# Mutational analysis of a nanobody against a carrier domain-containing protein

The target was a carrier domain-containing protein from Actinomycetes.

Target sequence: MSENDRVLVDALTDLVRRTAYQICGEQPGVPQPEQLSDLDSFSVVQVLLELEKSTELMLLEELGSFRGSTFEELAENIVEIARDRNATPELAGRVRDLASSDQAPSA

Starting nanobody sequence: QVQLVESGGRLVQTGGSLRLSCAASGDTSSIDLMGWFRQAPGKEREFVAAIEWRDGITYYADSVAGRFTISRDNAKNTVALQMNSLKPEDTAIYYCAAAVRYRDGSFTIYWGQGTQVTVSS

Backbone model:
């Protein structure tokens, strides 16, 4: 795995985590998850739908037999999907833009 | 290890009604959510409706809320989607989906082959 892929996986793990926090935080009585497997199945579907918007990848169709429990495992799978479609640079750009808009301080 | 077979898609006029059905077979004991997605020509697959297998709690996309109703028959491992007040925008291939939760907490989605719904003006 290249150095750029490691950076991308780390950034995507953050995006996955933040998306899961958002989805669970919008639901009364649902605790903040420590990992993907803490979410109920509809919350996972909502996370995947939101990530499809963020990444512009067809994650629901492409996950296939994914069996992971952590945010990093999902992020690794998303990078693999992007690589198979030769879309890794576009994905990296989108993830970088999302991280900047969320974390950029107001001037 | 889960197979899904949809049925009921056909051509219908605007304002009409249609009922889709989906039967699950195979290792169905681990299903905890079933639902419907749709994909219109040239568009991405979008969520339509889902029902929690144990609790019966239902979820709907805003675009279909009030017009579509999802229901289940746990004894037969089937879900149905009642579609009323159909619009041309509802034209799509409708896919049944089942979410399976494994004992280690991991998650998989199984898909059917799809059934075509066409709503004419």
């Amino acid at each position: 795995m290249s150095e750029n892929d490691r950076v991308l996986v780390d950034a995507l793990t953050d995006l996955v985590r933040r998306t899961a926090y958002q989805i669970c935080g919008e639901q009364p009585g649902v605790p903040q998850p420590e990992q993907l497997s803490d979410l109920d199945s509809f919350s996972v579907v909502q996370v995947l739908l939101e990530l499809e918007k963020s990444t512009e990848l067809m994650l629901l169709e492409e996950l296939g037999s994914f069996r992971g429990s952590t945010f990093e495992e999902l992020a690794e799978n998303i990078v693999e999907i992007a690589r198979d479609r030769n879309a890794t640079p576009e994905l990296a750009g989108r993830v970088r833009d999302l991280a900047s808009s969320d974390q950029a301080p107001s001037a | 290890q889960v197979q899904l077979v949809e049925s009921g898609g056909r051509l219908v006029q605007t304002g009409g009604s249609l009922r889709l059905s989906c039967a699950a077979s195979g290792d169905t004991s681990s299903i905890d959510l079933m639902g419907w997605f749709r994909q219109a020509p040239g568009k991405e697959r979008e969520f339509v409706a889902a029902i929690e297998w144990r609790d019966g709690i239902t979820y709907y996309a805003d675009s279909v809320a009030g017009r579509f109703t999802i229901s289940r028959d746990n004894a037969k491992n089937t879900v149905a989607l009642q579609m009323n007040s159909l619009k041309p925008e509802d034209t799509a291939i409708y896919y049944c989906a089942a979410a399976v939760r494994y004992r280690d907490g991991s998650f998989t989605i199984y898909w059917g082959q799809g059934t075509q719904v066409t709503v004419s003006s």

All structures and effects on binding described here were computed by a structure prediction model, and are presumably reasonable estimates rather than measurements.

## CDR2 and the flanking loops

The first design carried Y59F in CDR2 (residues are numbered sequentially along each chain), where Y59 had rested against target F42. Predicted binding was essentially unchanged, and the starting sequence remained the current lead. F59 kept the contact with target F42, suggesting that the tyrosine hydroxyl contributed little.

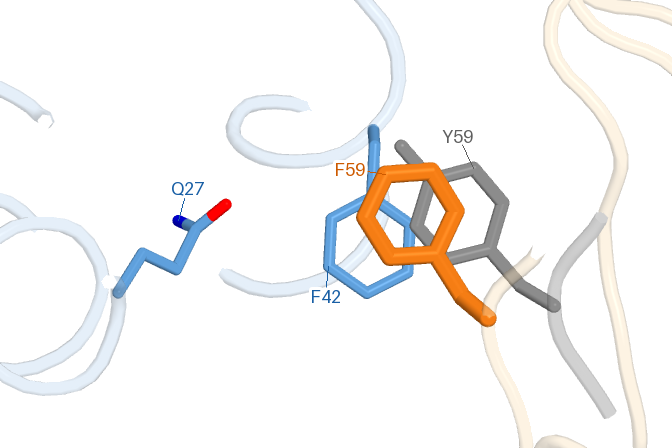
Y59F beside target Q27 and F42, with the old side chain in gray, the new one in orange and target residues in blue. Throughout, dashed lines are the polar contacts of just the one model drawn; a bond that most other predictions lack is treated as absent in the text.

The second design combined R101M, Y102F and T108N in CDR3. R101 had formed hydrogen bonds with target S41 and the backbone of S37 and L39, Y102 had lain against target R67, and T108 had bonded to the backbone of target F66. The predicted effect was positive, and this design became the current lead. M101 lay against target S41 and V44, F102 only grazed target R67, and N108 formed hydrogen bonds with target S65 and R67. New backbone hydrogen bonds also joined binder S106 and F107 to target G68 and F66, respectively. Closer pairing of the two loops may have explained the gain, although no single mutation could be credited.

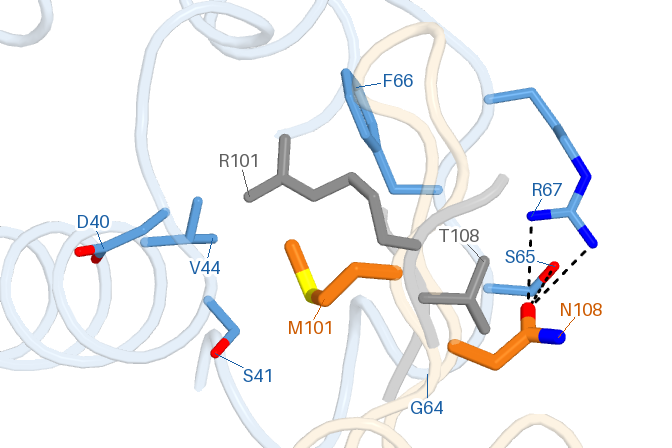
R101M and T108N with target S41, V44, S65, F66 and R67.

L33F, Y59D and D104E came next. L33 had contacted target S41, F42 and V45, Y59 had met target F42, and D104 had skimmed target S37, G68 and S69. The design scored far below the current lead. F33 no longer reached target V45, D59 made no stable contact, and E104 stayed peripheral. Poorer nonpolar coverage around target F42 was a plausible contributor.

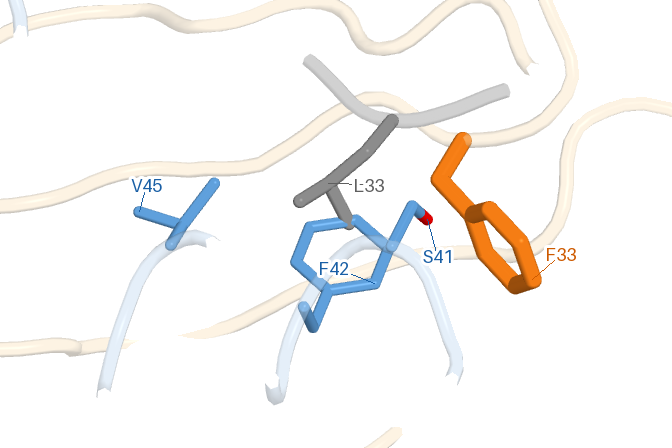
L33F with target S41, F42 and V45.

The fourth design introduced Y59M, S106Q and N108V. Y59 had touched target F42, S106 had touched target R67 and bonded to the G68 backbone, and N108 had bonded to target S65 and R67. Together the mutations were expected to reduce affinity sharply. M59 contacted target F42 and Q46, Q106 target F66 and R67, and V108 target S65. The hydrogen bonds at binder positions 106 and 108 were gone, and simple packing probably could not replace them.

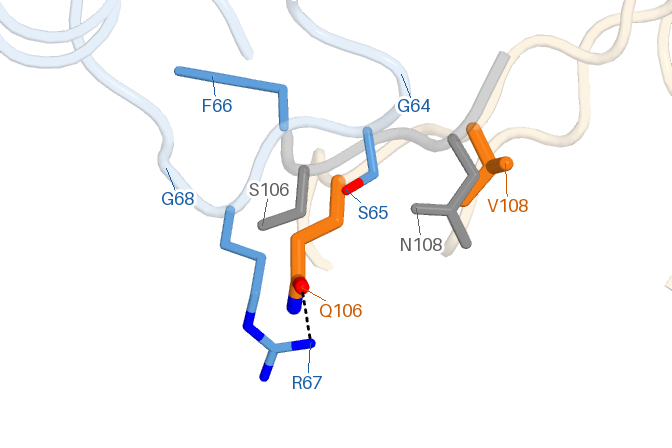
S106Q and N108V along the target loop from G64 to G68.

## The middle of CDR3 and its surroundings

D104E was then examined alone, at a position that only brushed target S37, G68 and S69. This design was predicted to bind more weakly than the current lead. E104 made the same marginal contacts, which left the decline unexplained.

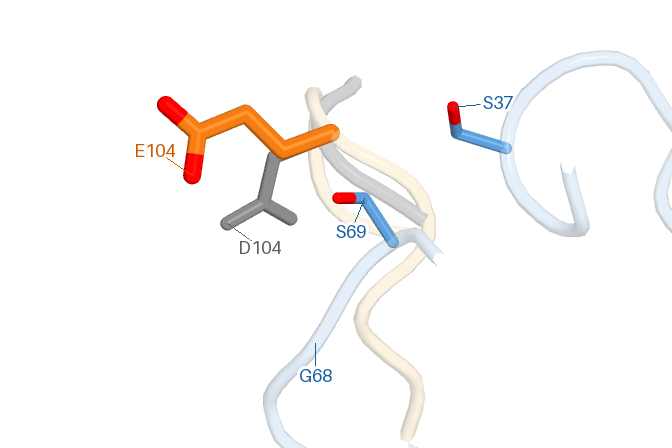
D104E near target S37, G68 and S69.

D104T replaced the same peripheral aspartate with a small neutral residue. The design scored level with the current lead and was not carried forward. T104 likewise stayed at the fringe of the interface, so a negative charge appeared unnecessary there.

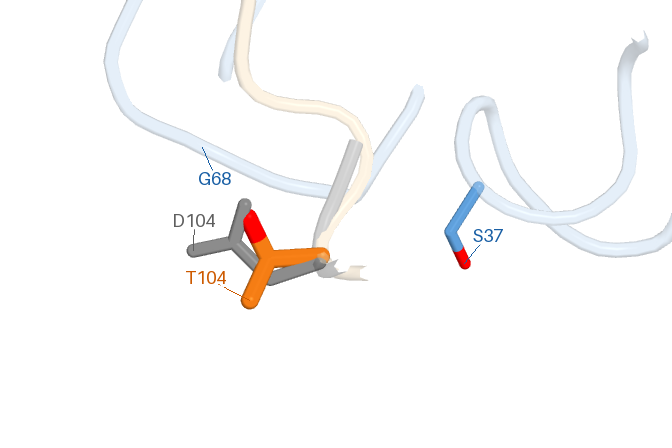
D104T near target S37 and G68.

F107Y added a hydroxyl to a ring that had sat among target V44, L48, L63 and F66, while its backbone bonded to target F66 and R67. The predicted effect was strongly negative. Y107 kept the backbone bonds but lost contact with target L63, and binder N108 lost its hydrogen bond to target S65. The hydroxyl was probably ill suited to this nonpolar pocket, since burying a polar group without a partner is costly.

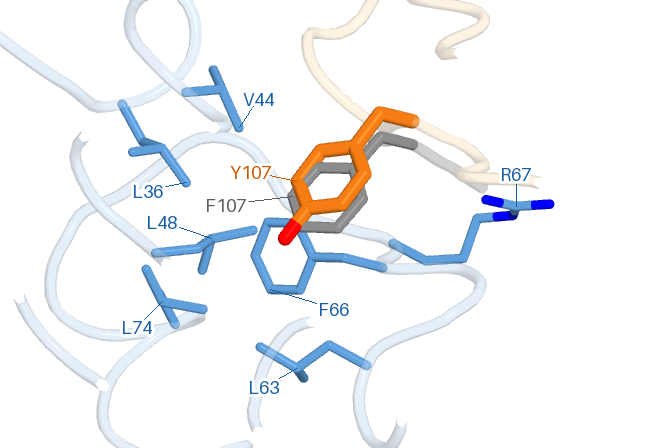
F107Y among target V44, L48, L63 and F66.

The eighth design combined Y59R, M101S and I109V. Y59 had lain against target F42 and M101 against target S41 and V44, while I109 had shared a backbone hydrogen bond with target G64. The combination was expected to hurt considerably. R59 retained target F42 and added a salt bridge to D40 and a hydrogen bond to Q27; S101 bonded to target S41, and V109 touched target V45. However, the bonds to target G64 and G68 disappeared, suggesting that the new polar contacts did not compensate for a loosened CDR3.

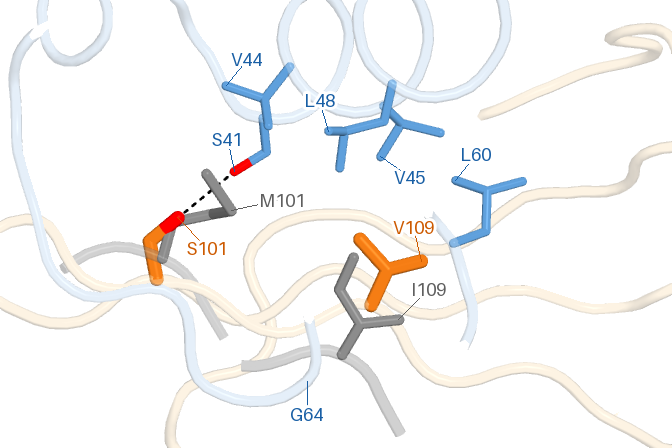
I109V and M101S with target S41, V44, V45 and G64.

F107W placed a larger ring in the pocket where phenylalanine had met target V44, L48, L63 and F66. This design was predicted to bind more tightly and became the current lead. W107 preserved the backbone bonds, extended to target L36 and L74, and formed a hydrogen bond with the backbone of target L63. The indole probably filled the pocket more completely, and its NH group, unlike the tyrosine hydroxyl, found a partner.

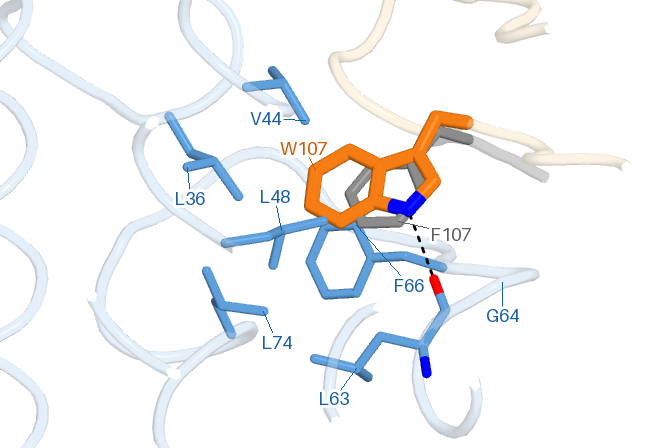
F107W among target L36, V44, L48, L63, F66 and L74.

With W107 in place, M101R restored the original arginine where methionine had touched target S41 and V44. The predicted effect was neutral, and methionine was retained. R101 bonded to the backbone of target L39 and D40 and still touched S41. Polar and nonpolar contacts thus seemed interchangeable here, hinting that the second design owed more to its other mutations, although the background had since changed.

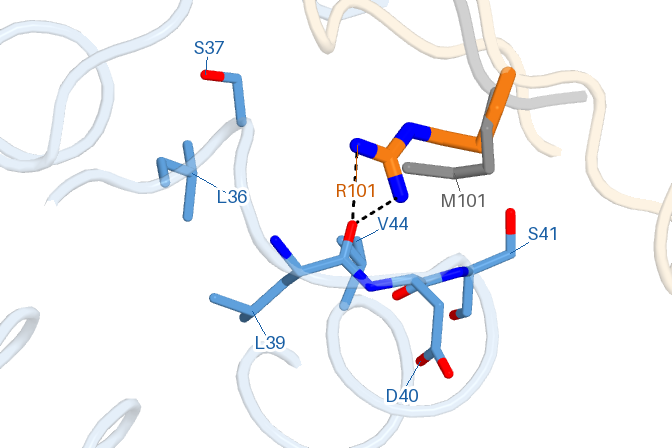
M101R with target L39, D40, S41 and V44.

S106M removed the serine that had rested on target R67 and bonded to the G68 backbone. It scored below the current lead. M106 contacted target F66 and R67 but made no hydrogen bonds to G68. Glutamine had behaved similarly, which suggested that a small polar residue best allowed the backbones to meet.

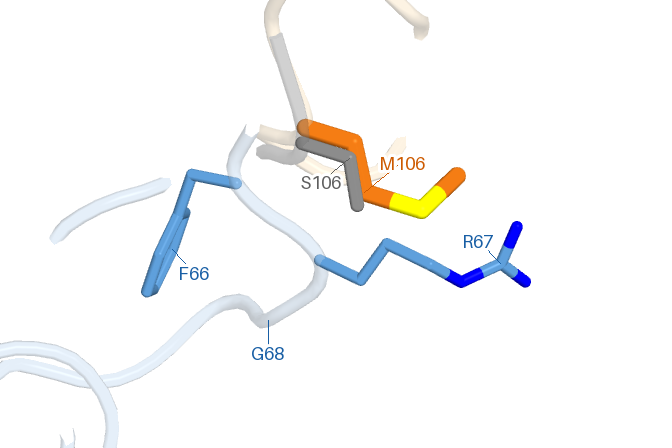
S106M beside target F66, R67 and G68.

The twelfth design carried Y59V, R103F and G105V. Y59 had contacted target F42, R103 had lacked a stable partner, and G105 had lightly touched target S37, F66 and G68. Binding was predicted to be much weaker. The complex could not be modelled with confidence, so no contacts were available to explain the result. One possibility was that valine could not adopt a loop conformation open to glycine.

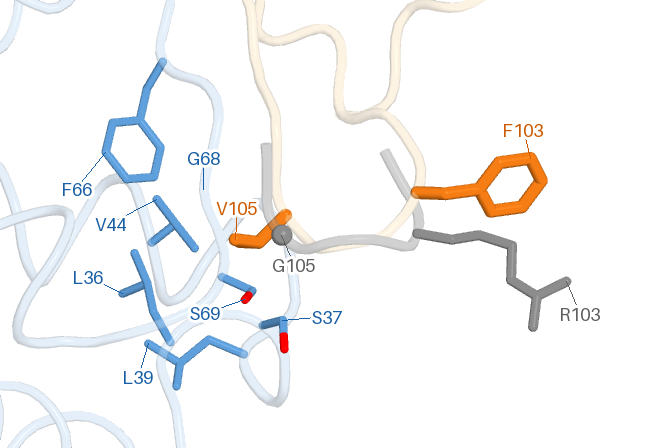
G105V and R103F with target S37, F66, G68 and S69.

## CDR1 and the flanks of CDR3

D32Y, L33I and M101I all altered residues around target S41. D32 had grazed it, L33 had contacted it along with target F42, and M101 along with target V44. This design scored far below the current lead. Again no reliable binding arrangement emerged, and the responsible mutation could not be identified.

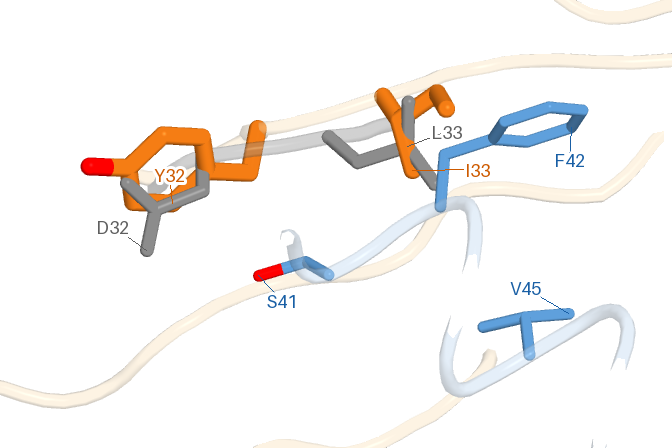
L33I and D32Y with target S41, F42 and V45.

The next design combined L33F, S106K and I109L. L33 had lain against target S41 and F42, S106 had touched target R67 and bonded to G68, and I109 had bonded to target G64. The mutations were expected to reduce affinity substantially. F33 and L109 each reached target V45, but K106 lost the bonds to target G68 and placed a positive charge close to R67. Binder M101 also lost its contacts. Charge repulsion and disrupted loop pairing were likely contributors.

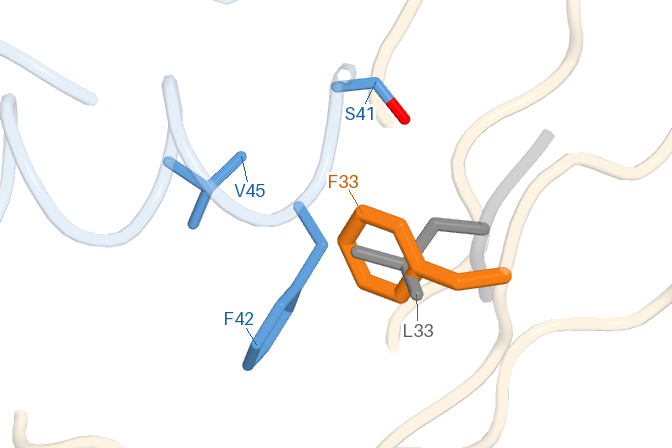
L33F beside target S41, F42 and V45.

A99M lengthened a CDR3 side chain that had made no lasting contact with the target. The mutation was expected to enhance affinity, and the design became the current lead. M99 reached target S41 and V44, while binder A50 and I109 settled against target F42 and G64, respectively. The flexible methionine probably filled space left empty by alanine, outweighing lost contacts with target L49 and L74.

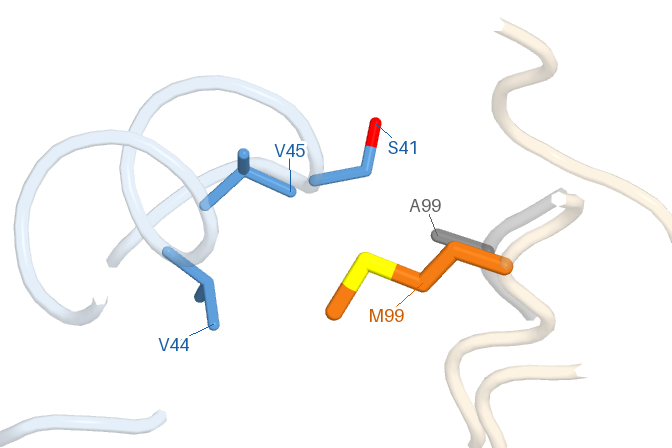
A99M with target S41, V44 and V45.

On this background, L33S shortened the CDR1 residue that had covered target S41 and F42. The predicted effect was large and negative. S33 formed a hydrogen bond with target S41, but both it and binder A50 lost contact with target F42. Nonpolar coverage of that ring appeared to be worth more than the added bond.

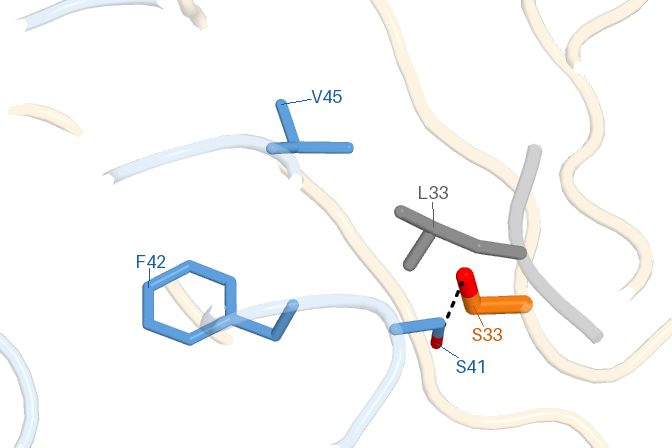
L33S with target S41, F42 and V45.

I109L changed the branching of a residue that had both touched target G64 and bonded to its backbone. The mutation was expected to hurt. L109 kept these interactions and also reached target L60, so the contacts did not account for the loss. Isoleucine may have better supported an extended backbone.

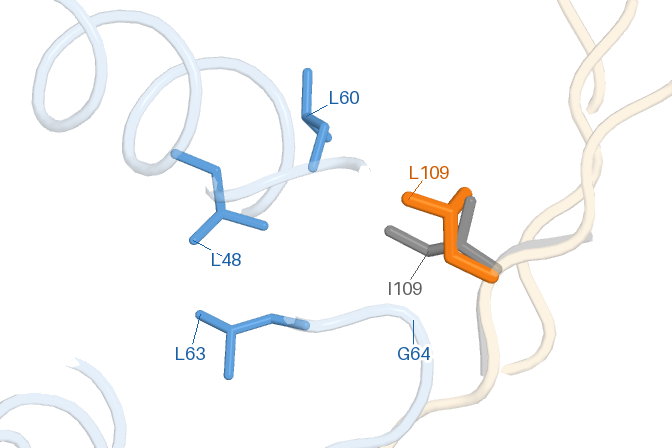
I109L with target L48, L60, L63 and G64.

Another design combined Y59E, F102M and G105A. Y59 had rested against target F42, whereas F102 had only skimmed target R67, and G105 target S37, F66 and G68. It was predicted to bind far more weakly than the current lead. E59 still touched target F42, M102 engaged target R67, and A105 met target S37. A carboxylate beside a nonpolar ring, or the loss of glycine's flexibility, could have been responsible, but neither was tested alone.

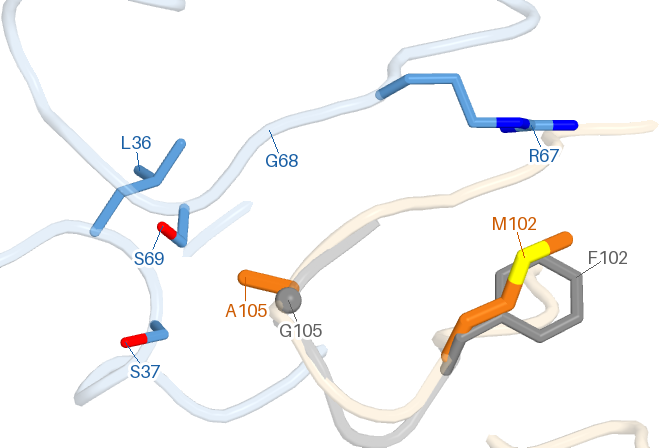
G105A and F102M with target S37, R67, G68 and S69.

## The interface as a whole

The best design carried A99M, R101M, Y102F, F107W and T108N. It scored far above the starting nanobody, and its interface was modelled with confidence.

Final sequence: QVQLVESGGRLVQTGGSLRLSCAASGDTSSIDLMGWFRQAPGKEREFVAAIEWRDGITYYADSVAGRFTISRDNAKNTVALQMNSLKPEDTAIYYCAAMVMFRDGSWNIYWGQGTQVTVSS

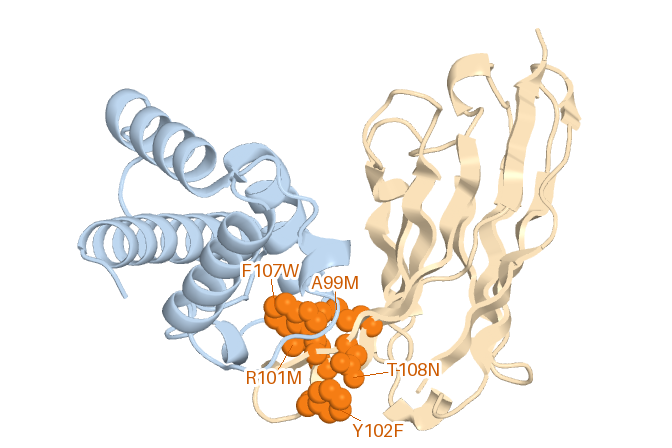
The final complex, with the target in pale blue, the binder in pale orange and the mutated side chains as orange spheres.

The predictions favored a CDR3 that paired with the target loop from G64 to G68, using a small polar serine at 106, a hydrogen-bonding asparagine at 108 and isoleucine at 109. Within that stretch, tryptophan at 107 best suited the pocket lined by target L36, V44, L48 and F66. On the target helix around S41, F42 and V44, they favored nonpolar coverage by binder L33 and M99, with an aromatic ring at 59. The framework, which was never varied, added contacts from F37, F47 and W111, and salt bridges from R45 to target E52 and E61.

Binder position 101 accepted methionine or arginine, and 104 accepted aspartate or threonine. The predictions disfavored serine at 33, glutamate at 104, long side chains at 106, tyrosine at 107 and leucine at 109. Replacing G105 or removing the ring at 59 also appeared best avoided, although that evidence came only from combined mutations.